# Designing a minibinder for a DUF1488 family protein from Rhodospirillales

Target sequence: MSLQFLGETGVYLPQKDAIRITALTVGAHIGCLATRSALSAIGCSRDDPPRKLVDRFEQNRLLFEIAAMIKYRRSTNPNVSMLLISDEDLKTLEPTPRETTATLPASGAAPRKARRRPAHLR

Starting binder sequence: MATFRFRIREPPVLTQSGLRVVVYGTFTDEDGTEERYVIFQPGADRSYVMRPISEEEYEALAAQ

Computed backbone of the complex, before any changes:
Amino acid sequence: MSLQFLGETGVYLPQKDAIRITALTVGAHIGCLATRSALSAIGCSRDDPPRKLVDRFEQNRLLFEIAAMIKYRRSTNPNVSMLLISDEDLKTLEPTPRETTATLPASGAAPRKARRRPAHLR
Amino acid sequence: MATFRFRIREPPVLTQSGLRVVVYGTFTDEDGTEERYVIFQPGADRSYVMRPISEEEYEALAAQ
């Protein structure tokens, strides 16, 4: 069972105070929401305007997608239509320093950028 | 606590079967059960698919 993300730019939803992206499963759309707690965990301030929230989300998008795929894979509800990604979900992610040949971190201490990976994940 | 320990590959690693792997890692749930996963790009866009992999597949990726 897997999610396929569409790659569309995340959309800030003021009433939910979250950024939504859409994933597909077999014949269904799933809304994946990066909640305020998750956005704060990647360094968003409460005063950031929506476009800055979206920019920060997009810089860390792969982490959110990983968290969503893990949460979906571990879900026992076959009818899930929405996944909320909180700071707790991000805490389960333990990225390791990369051994990629094309994007080795220029500074060995810094997390990879996504530009760079959020440092507070480790 | 459950954890997913993983590595991101940029550029993606191309497997012998043609998968463009962007992430591989190990999920450990609360009881210590482990599962290995890859996340790959099926096409040139930014869509991703996650599937489990065998220990042998994991070791081949980690050796690259």

All structures and binding outcomes described here come from computational prediction, not from measurement.

## 1. How does the binder fare with F4L and I8R?

Predicted affinity is much lower, so the starting binder remains the parent sequence. In the binder's first strand, F4 rests on target I66, I70 and L93 and forms backbone hydrogen bonds with target T92 and E94. The mutant docks differently, with L4 against target I70, R74 and T92 and those bonds gone. R8 also gives up the contact I8 makes with target L62. Either loss of hydrophobic packing could be responsible.

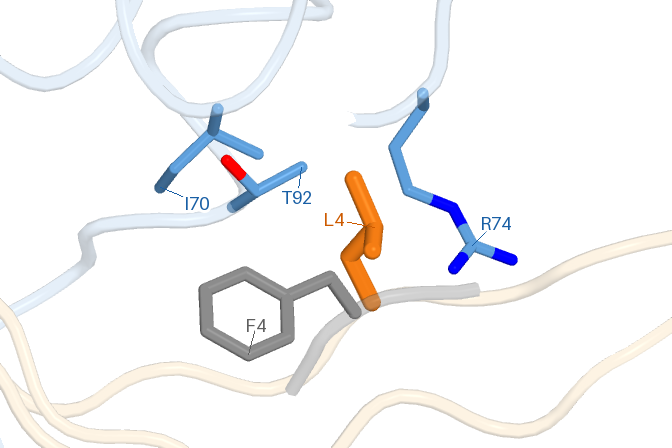
F4L near target I70, R74 and T92, with the old binder overlaid on the new pose, the old side chain gray, the new one orange and target residues blue. The close-ups each come from a single predicted structure, whose polar contacts are dashed; some don't hold up in repeat predictions, and the text doesn't count them.

## 2. What happens with F4W and R9T?

The predicted effect is strongly negative. Binder position 9 has no stable contact either way, but W4, like L4, ends up against target I70, R74 and T92 in a shifted pose. Binder F6 loses its packing on target E94 and P95. The larger ring may fit poorly where phenylalanine sits.

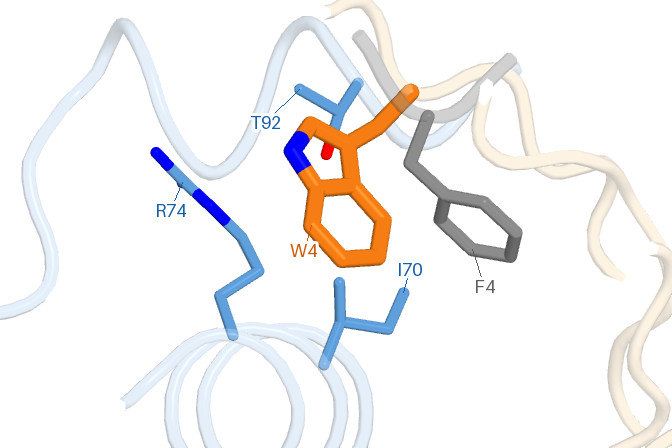
F4W near target I70, R74 and T92, with the old binder overlaid on the new pose.

## 3. What do E10N and M50Q do?

This mutant is predicted to be highly deleterious, and no reliable complex emerges. Binder E10 is a loop residue without a lasting contact, whereas M50, in the fifth strand, lies on target M69 and I70. A polar amide plausibly suits that greasy surface less well.

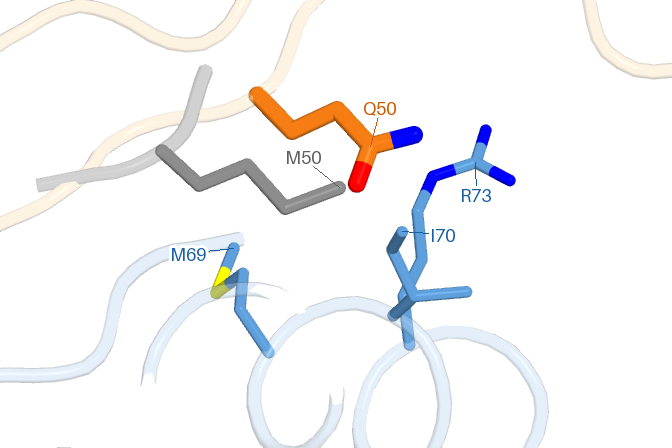
M50Q with target M69, I70 and R73.

## 4. Where do Y48F and A62R lead?

Predicted affinity is higher, and this mutant becomes the parent sequence. In the fifth strand, binder Y48 packs against target L62 and E65, while F48, lacking the hydroxyl, only brushes target L3, Q4, F5, E65 and M69. Binder position 62, in the helix, has no regular contact before or after. Binder M1 newly meets target K91, but the contacts offer no clear explanation.

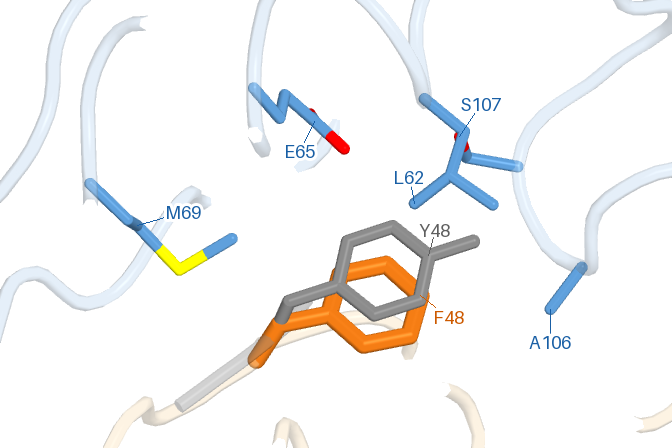
Y48F with target L62, E65 and M69.

## 5. How do R5Q and F6Y affect binding?

The pair is predicted to be strongly deleterious. Q5 cannot keep the salt bridge from binder R5 to target E94. Y6 preserves the backbone hydrogen bonds of F6 to target E94 and T96, and still packs on target L63, L93 and P95, but loses target I66. A hydroxyl may be unwelcome in this hydrophobic site, though the two effects cannot be separated.

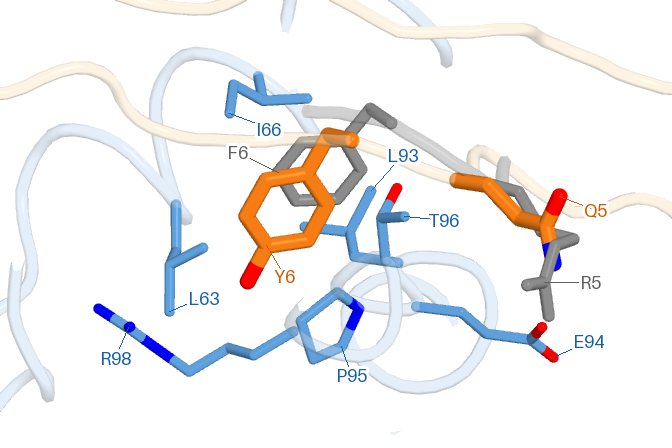
F6Y and R5Q with target L63, I66, L93, E94 and T96.

## 6. What follows from R5E and F27D?

The mutant has far lower predicted affinity. E5 still lies on target E94, without the salt bridge. In the third strand, binder F27 covers target I70 and R74, while D27 instead forms salt bridges with target R73 and R74. The pose moves and binder D29 loses its bridge to target R74. The new charge pairs may be poor compensation for uncovering I70.

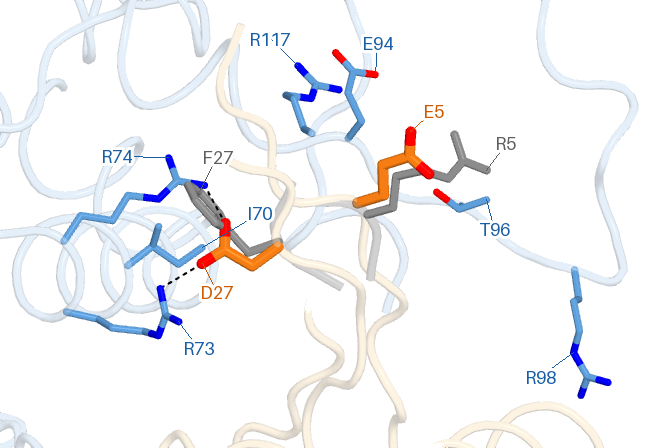
R5E and F27D with target I70, R73, R74 and E94.

## 7. What is the effect of F6T and R46F?

The predicted effect is sharply negative, with no dependable pose. Binder R46, in a loop, only grazes target F5, but binder F6 reaches target L63, I66, L93, E94 and P95. Threonine is probably too small and polar to fill that space, although R46F may also contribute.

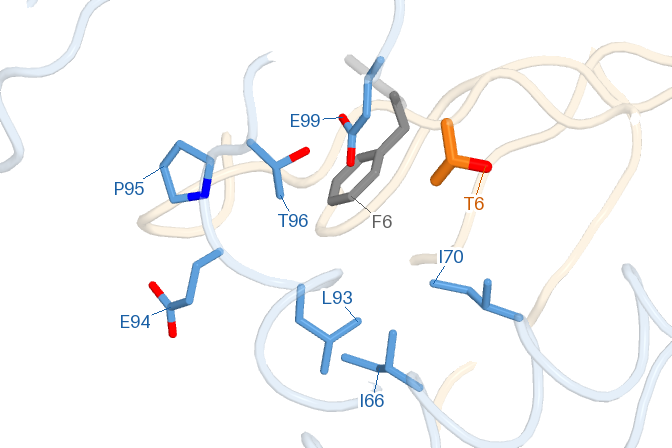
F6T with target I66, L93, E94 and P95.

## 8. How does the mutant with E10Q and M50F compare?

Its predicted affinity is lower. Binder position 10 stays out of steady contact. F50 keeps target M69 and gains a backbone hydrogen bond with target L3, but loses target I70 as the binder shifts. A rigid ring may follow this surface less well than flexible methionine.

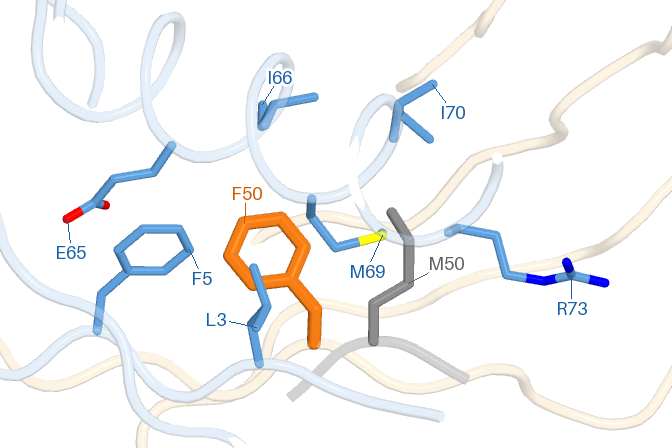
M50F with target L3, M69 and I70.

## 9. What comes of A2L and R46A?

These loop substitutions are predicted to be very deleterious. L2 skims target T92 just as A2 does, and A46 loses the faint contact of R46 with target F5. Binder M1 leaves target K91, binder E35 loses a salt bridge to target R73, and binder R7 gains target R98. These modest changes do not readily explain so large a drop.

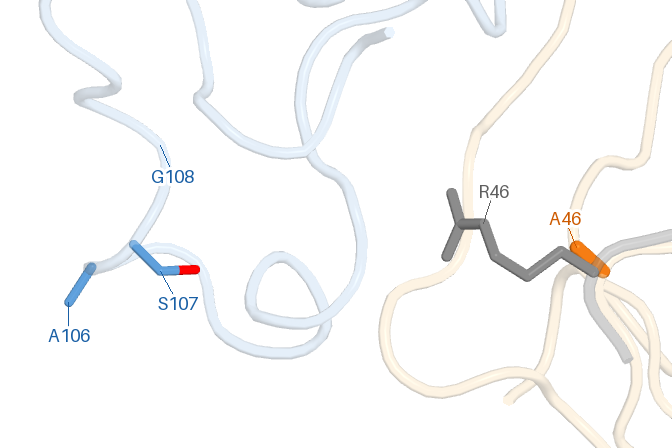
R46A with target A106, S107 and G108.

## 10. What do F27Y and F48T bring?

The predicted effect is positive, and both substitutions enter the parent sequence. Y27 keeps the ring packing on target I70 and R74. Where F48 makes only glancing contacts, T48 hydrogen-bonds to target E65 and pairs its backbone with target F5. Threonine favors strands and offers a hydroxyl, which may explain the gain, though Y27 could share in it. Salt bridges from binder D29 to target R74 and binder E35 to target R73 disappear.

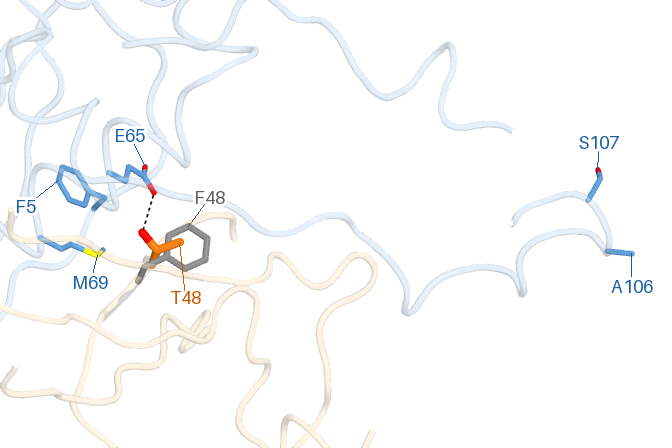
F48T with target F5, E65 and M69.

## 11. How does the binder respond to V23E and V49L?

Predicted affinity is much lower, and the complex cannot be modelled with confidence. Binder V23, in the third strand, sits on target L62 and I66, while binder V49 touches target Q4. Burying a carboxylate against two hydrophobic residues is the likelier problem, but V49L is not tested alone.

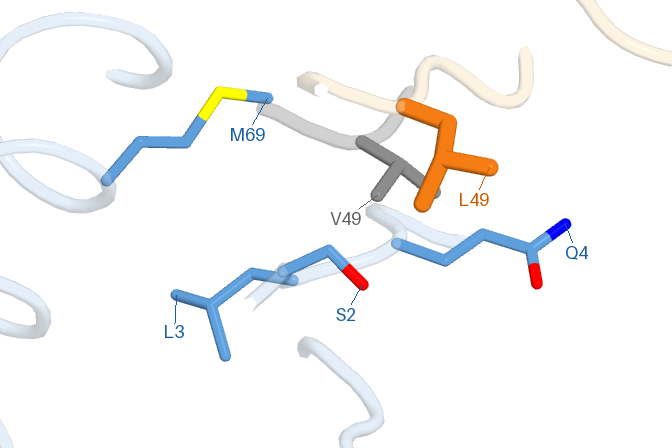
V49L with target S2, L3 and Q4.

## 12. What about F4L together with E35D?

The combination is predicted to be strongly deleterious. L4 retains target I66, I70 and L93 but loses the backbone hydrogen bond to target T92. In the fourth strand, D35 pairs with target R73 where E35 pairs with R74, and binder Y37 comes off R73. Every replacement of F4 so far accompanies a large drop, suggesting that phenylalanine's shape matters.

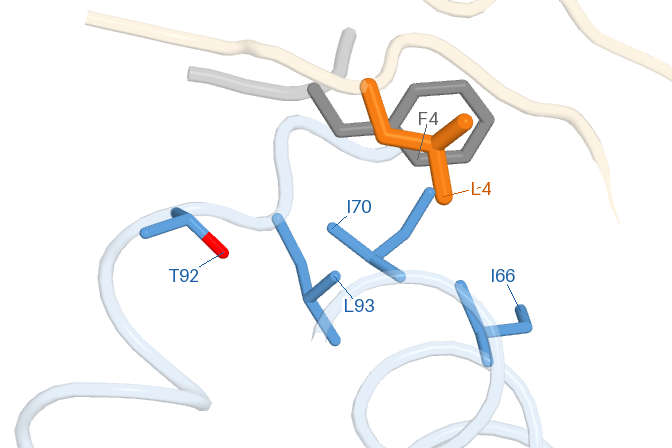
F4L with target I66, I70, T92 and L93.

## 13. What changes with R36Y and I39V?

This mutant is predicted to be beneficial and becomes the parent sequence. Both positions are in the binder's fourth strand. Position 36 has no stable target contact as either residue. I39 touches target I66 and M69, and the shorter V39 only M69. Relieved crowding or a steadier binder sheet is conceivable, but the contacts do not account for the gain.

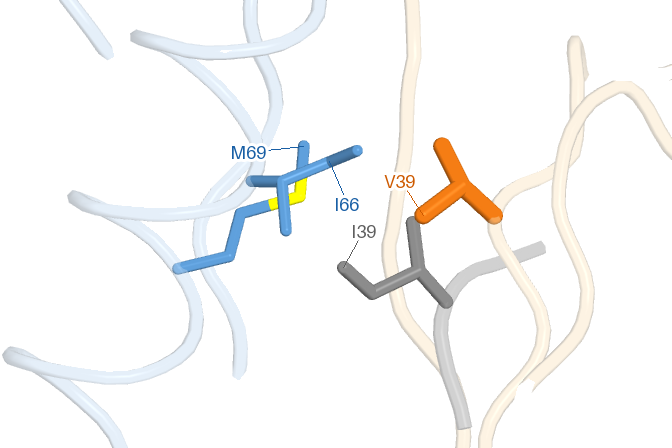
I39V with target I66 and M69.

## 14. How do R5E and R7Y play out?

The predicted effect is neutral, so the parent sequence is kept. Here binder R5 packs on target E94 without a salt bridge, and E5 keeps that packing despite bringing like charges together. Y7 lies against target T96, which R7 scarcely reaches. Either position 5 tolerates the charge, or the added packing offsets it.

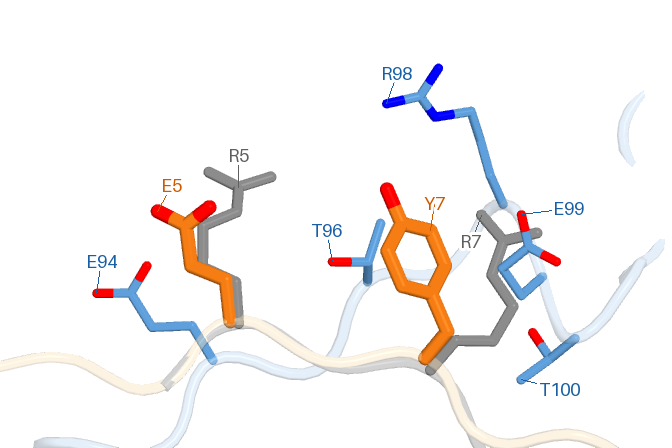
R7Y and R5E with target E94, T96 and R98.

## 15. What results from Y27L and Y37M?

Predicted affinity is about the same, and neither substitution is retained. L27 keeps target I70 but not R74, and M37 replaces Y37 against target R73. Binder M50 and P52 lose R73, while binder E35 gains a salt bridge to it and binder A2 meets target R74. Nonpolar side chains appear able to stand in for both rings.

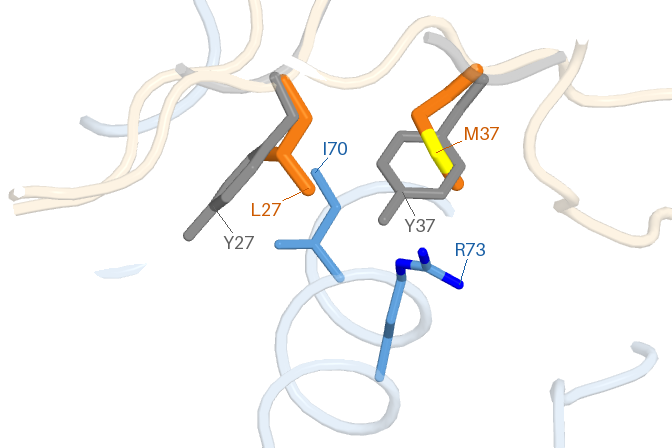
Y27L and Y37M near target I70 and R73, with the old binder overlaid on the new pose.

## 16. What difference do T3I and S47T make?

The predicted effect is negative. In the first strand, I3 adds target T92 to the contact T3 has with target E94. Loop residue T47 settles on target Q4, whereas S47 lightly touches target Q4, F5 and L6. Packing seems to increase, so the contacts leave this decline unexplained.

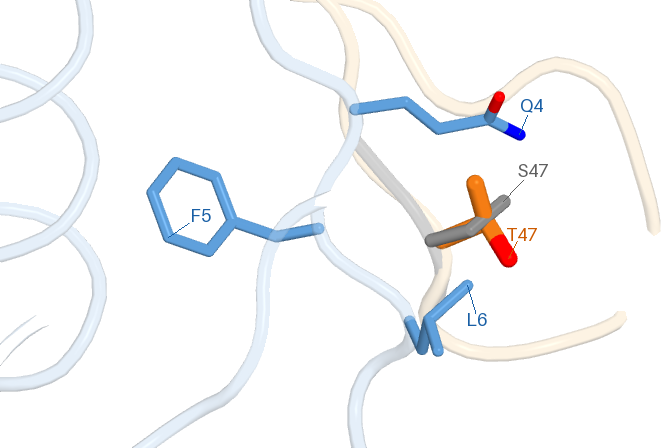
S47T with target Q4, F5 and L6.

## 17. How does the design do with F6K and R62H?

Predicted affinity is far lower, and no trustworthy pose is found. Binder R62 makes no consistent contact, so suspicion falls on K6, which puts a charge where F6 nestles among target L63, I66, L93 and P95. Tyrosine, threonine and lysine here all accompany large losses, consistent with a need for a nonpolar ring.

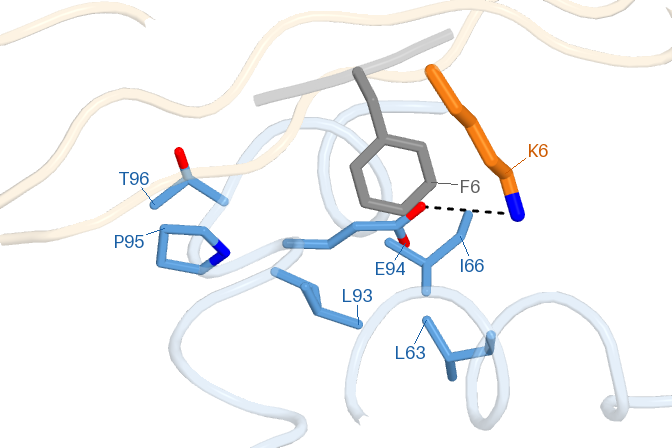
F6K with target L63, I66, L93 and P95.

## 18. What happens when R7Y joins Y37H?

The mutant is predicted to be severely deleterious, and its pose is uncertain. Binder R7 only grazes target T96, while binder Y37 packs on target R73. Since R7Y is tolerated alongside R5E, Y37H is the likelier cause. Histidine, being more polar, may cover the arginine less well than tyrosine or methionine.

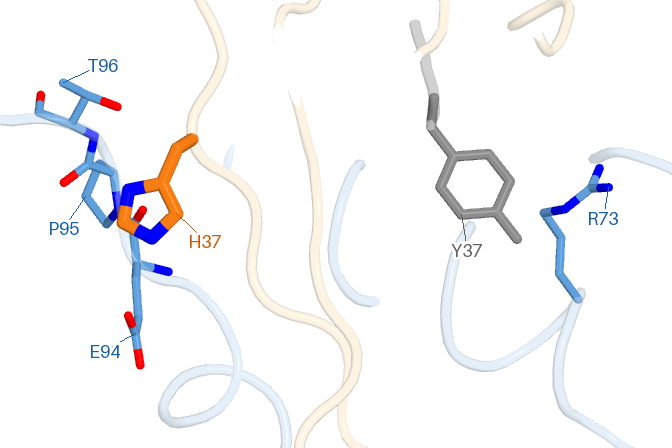
Y37H near target R73, with the mutant overlaid on the parent's pose.

## 19. What do A2P and E10D do?

These loop substitutions are predicted to be neutral and are not kept. P2 brushes target T92 as A2 does, and D10 lightly touches target R98, where E10 has no steady partner. Both positions seem peripheral to the interface.

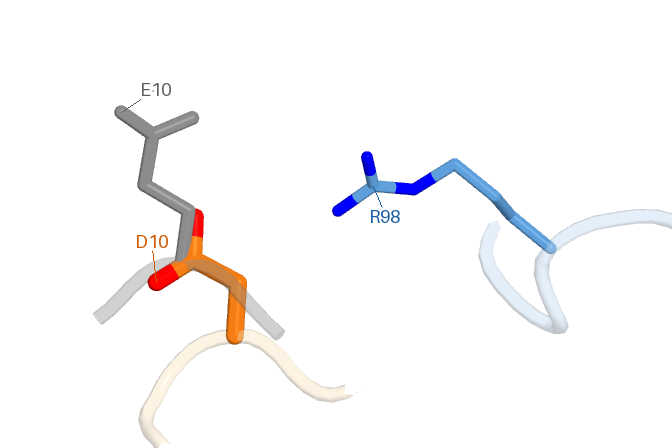
E10D with target R98.

## What this target wants from a binder

The best design is mutant 13, with far higher predicted affinity than the start and a confidently modelled interface. It differs from the start by F27Y, R36Y, I39V, Y48T and A62R.

Final binder sequence: MATFRFRIREPPVLTQSGLRVVVYGTYTDEDGTEEYYVVFQPGADRSTVMRPISEEEYEALRAQ

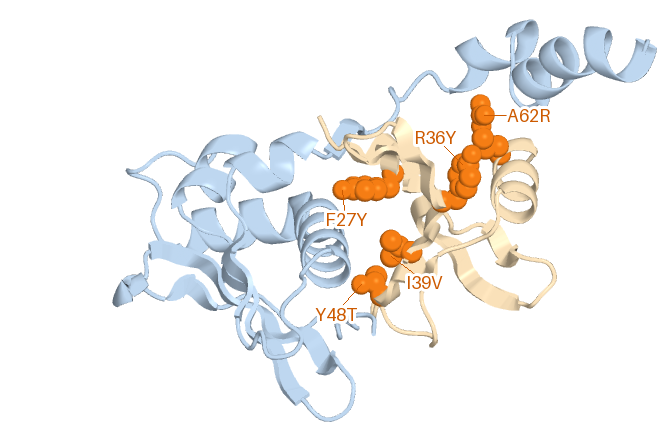
The final complex, with the target pale blue, the binder pale orange and side chains that differ from the start as orange spheres.

The predictions favor phenylalanine at binder positions 4 and 6. Their backbones pair with target T92, E94 and T96, while their rings cover target L63, I66, I70 and L93. Binder T48 supplies a second anchor, hydrogen-bonding to target E65 and the backbone of target F5.

Across the target's helical surface, the predictions favor nonpolar binder side chains: I8 and V23 at target L62, V39 at target M69, and flexible M50 over target M69, I70 and R73. Binder position 27 suits an aromatic or leucine against target I70, and position 37 suits tyrosine or methionine against target R73. Binder R46, which hydrogen-bonds to the backbone of target G7 in the final model, is worth keeping, since both mutants replacing it have much lower predicted affinity.

Because substitutions come in pairs, these assignments are inferences. They argue against replacing F4 or F6, putting charges at binder positions 8, 23 or 27, and using glutamine or phenylalanine at 50 or histidine at 37.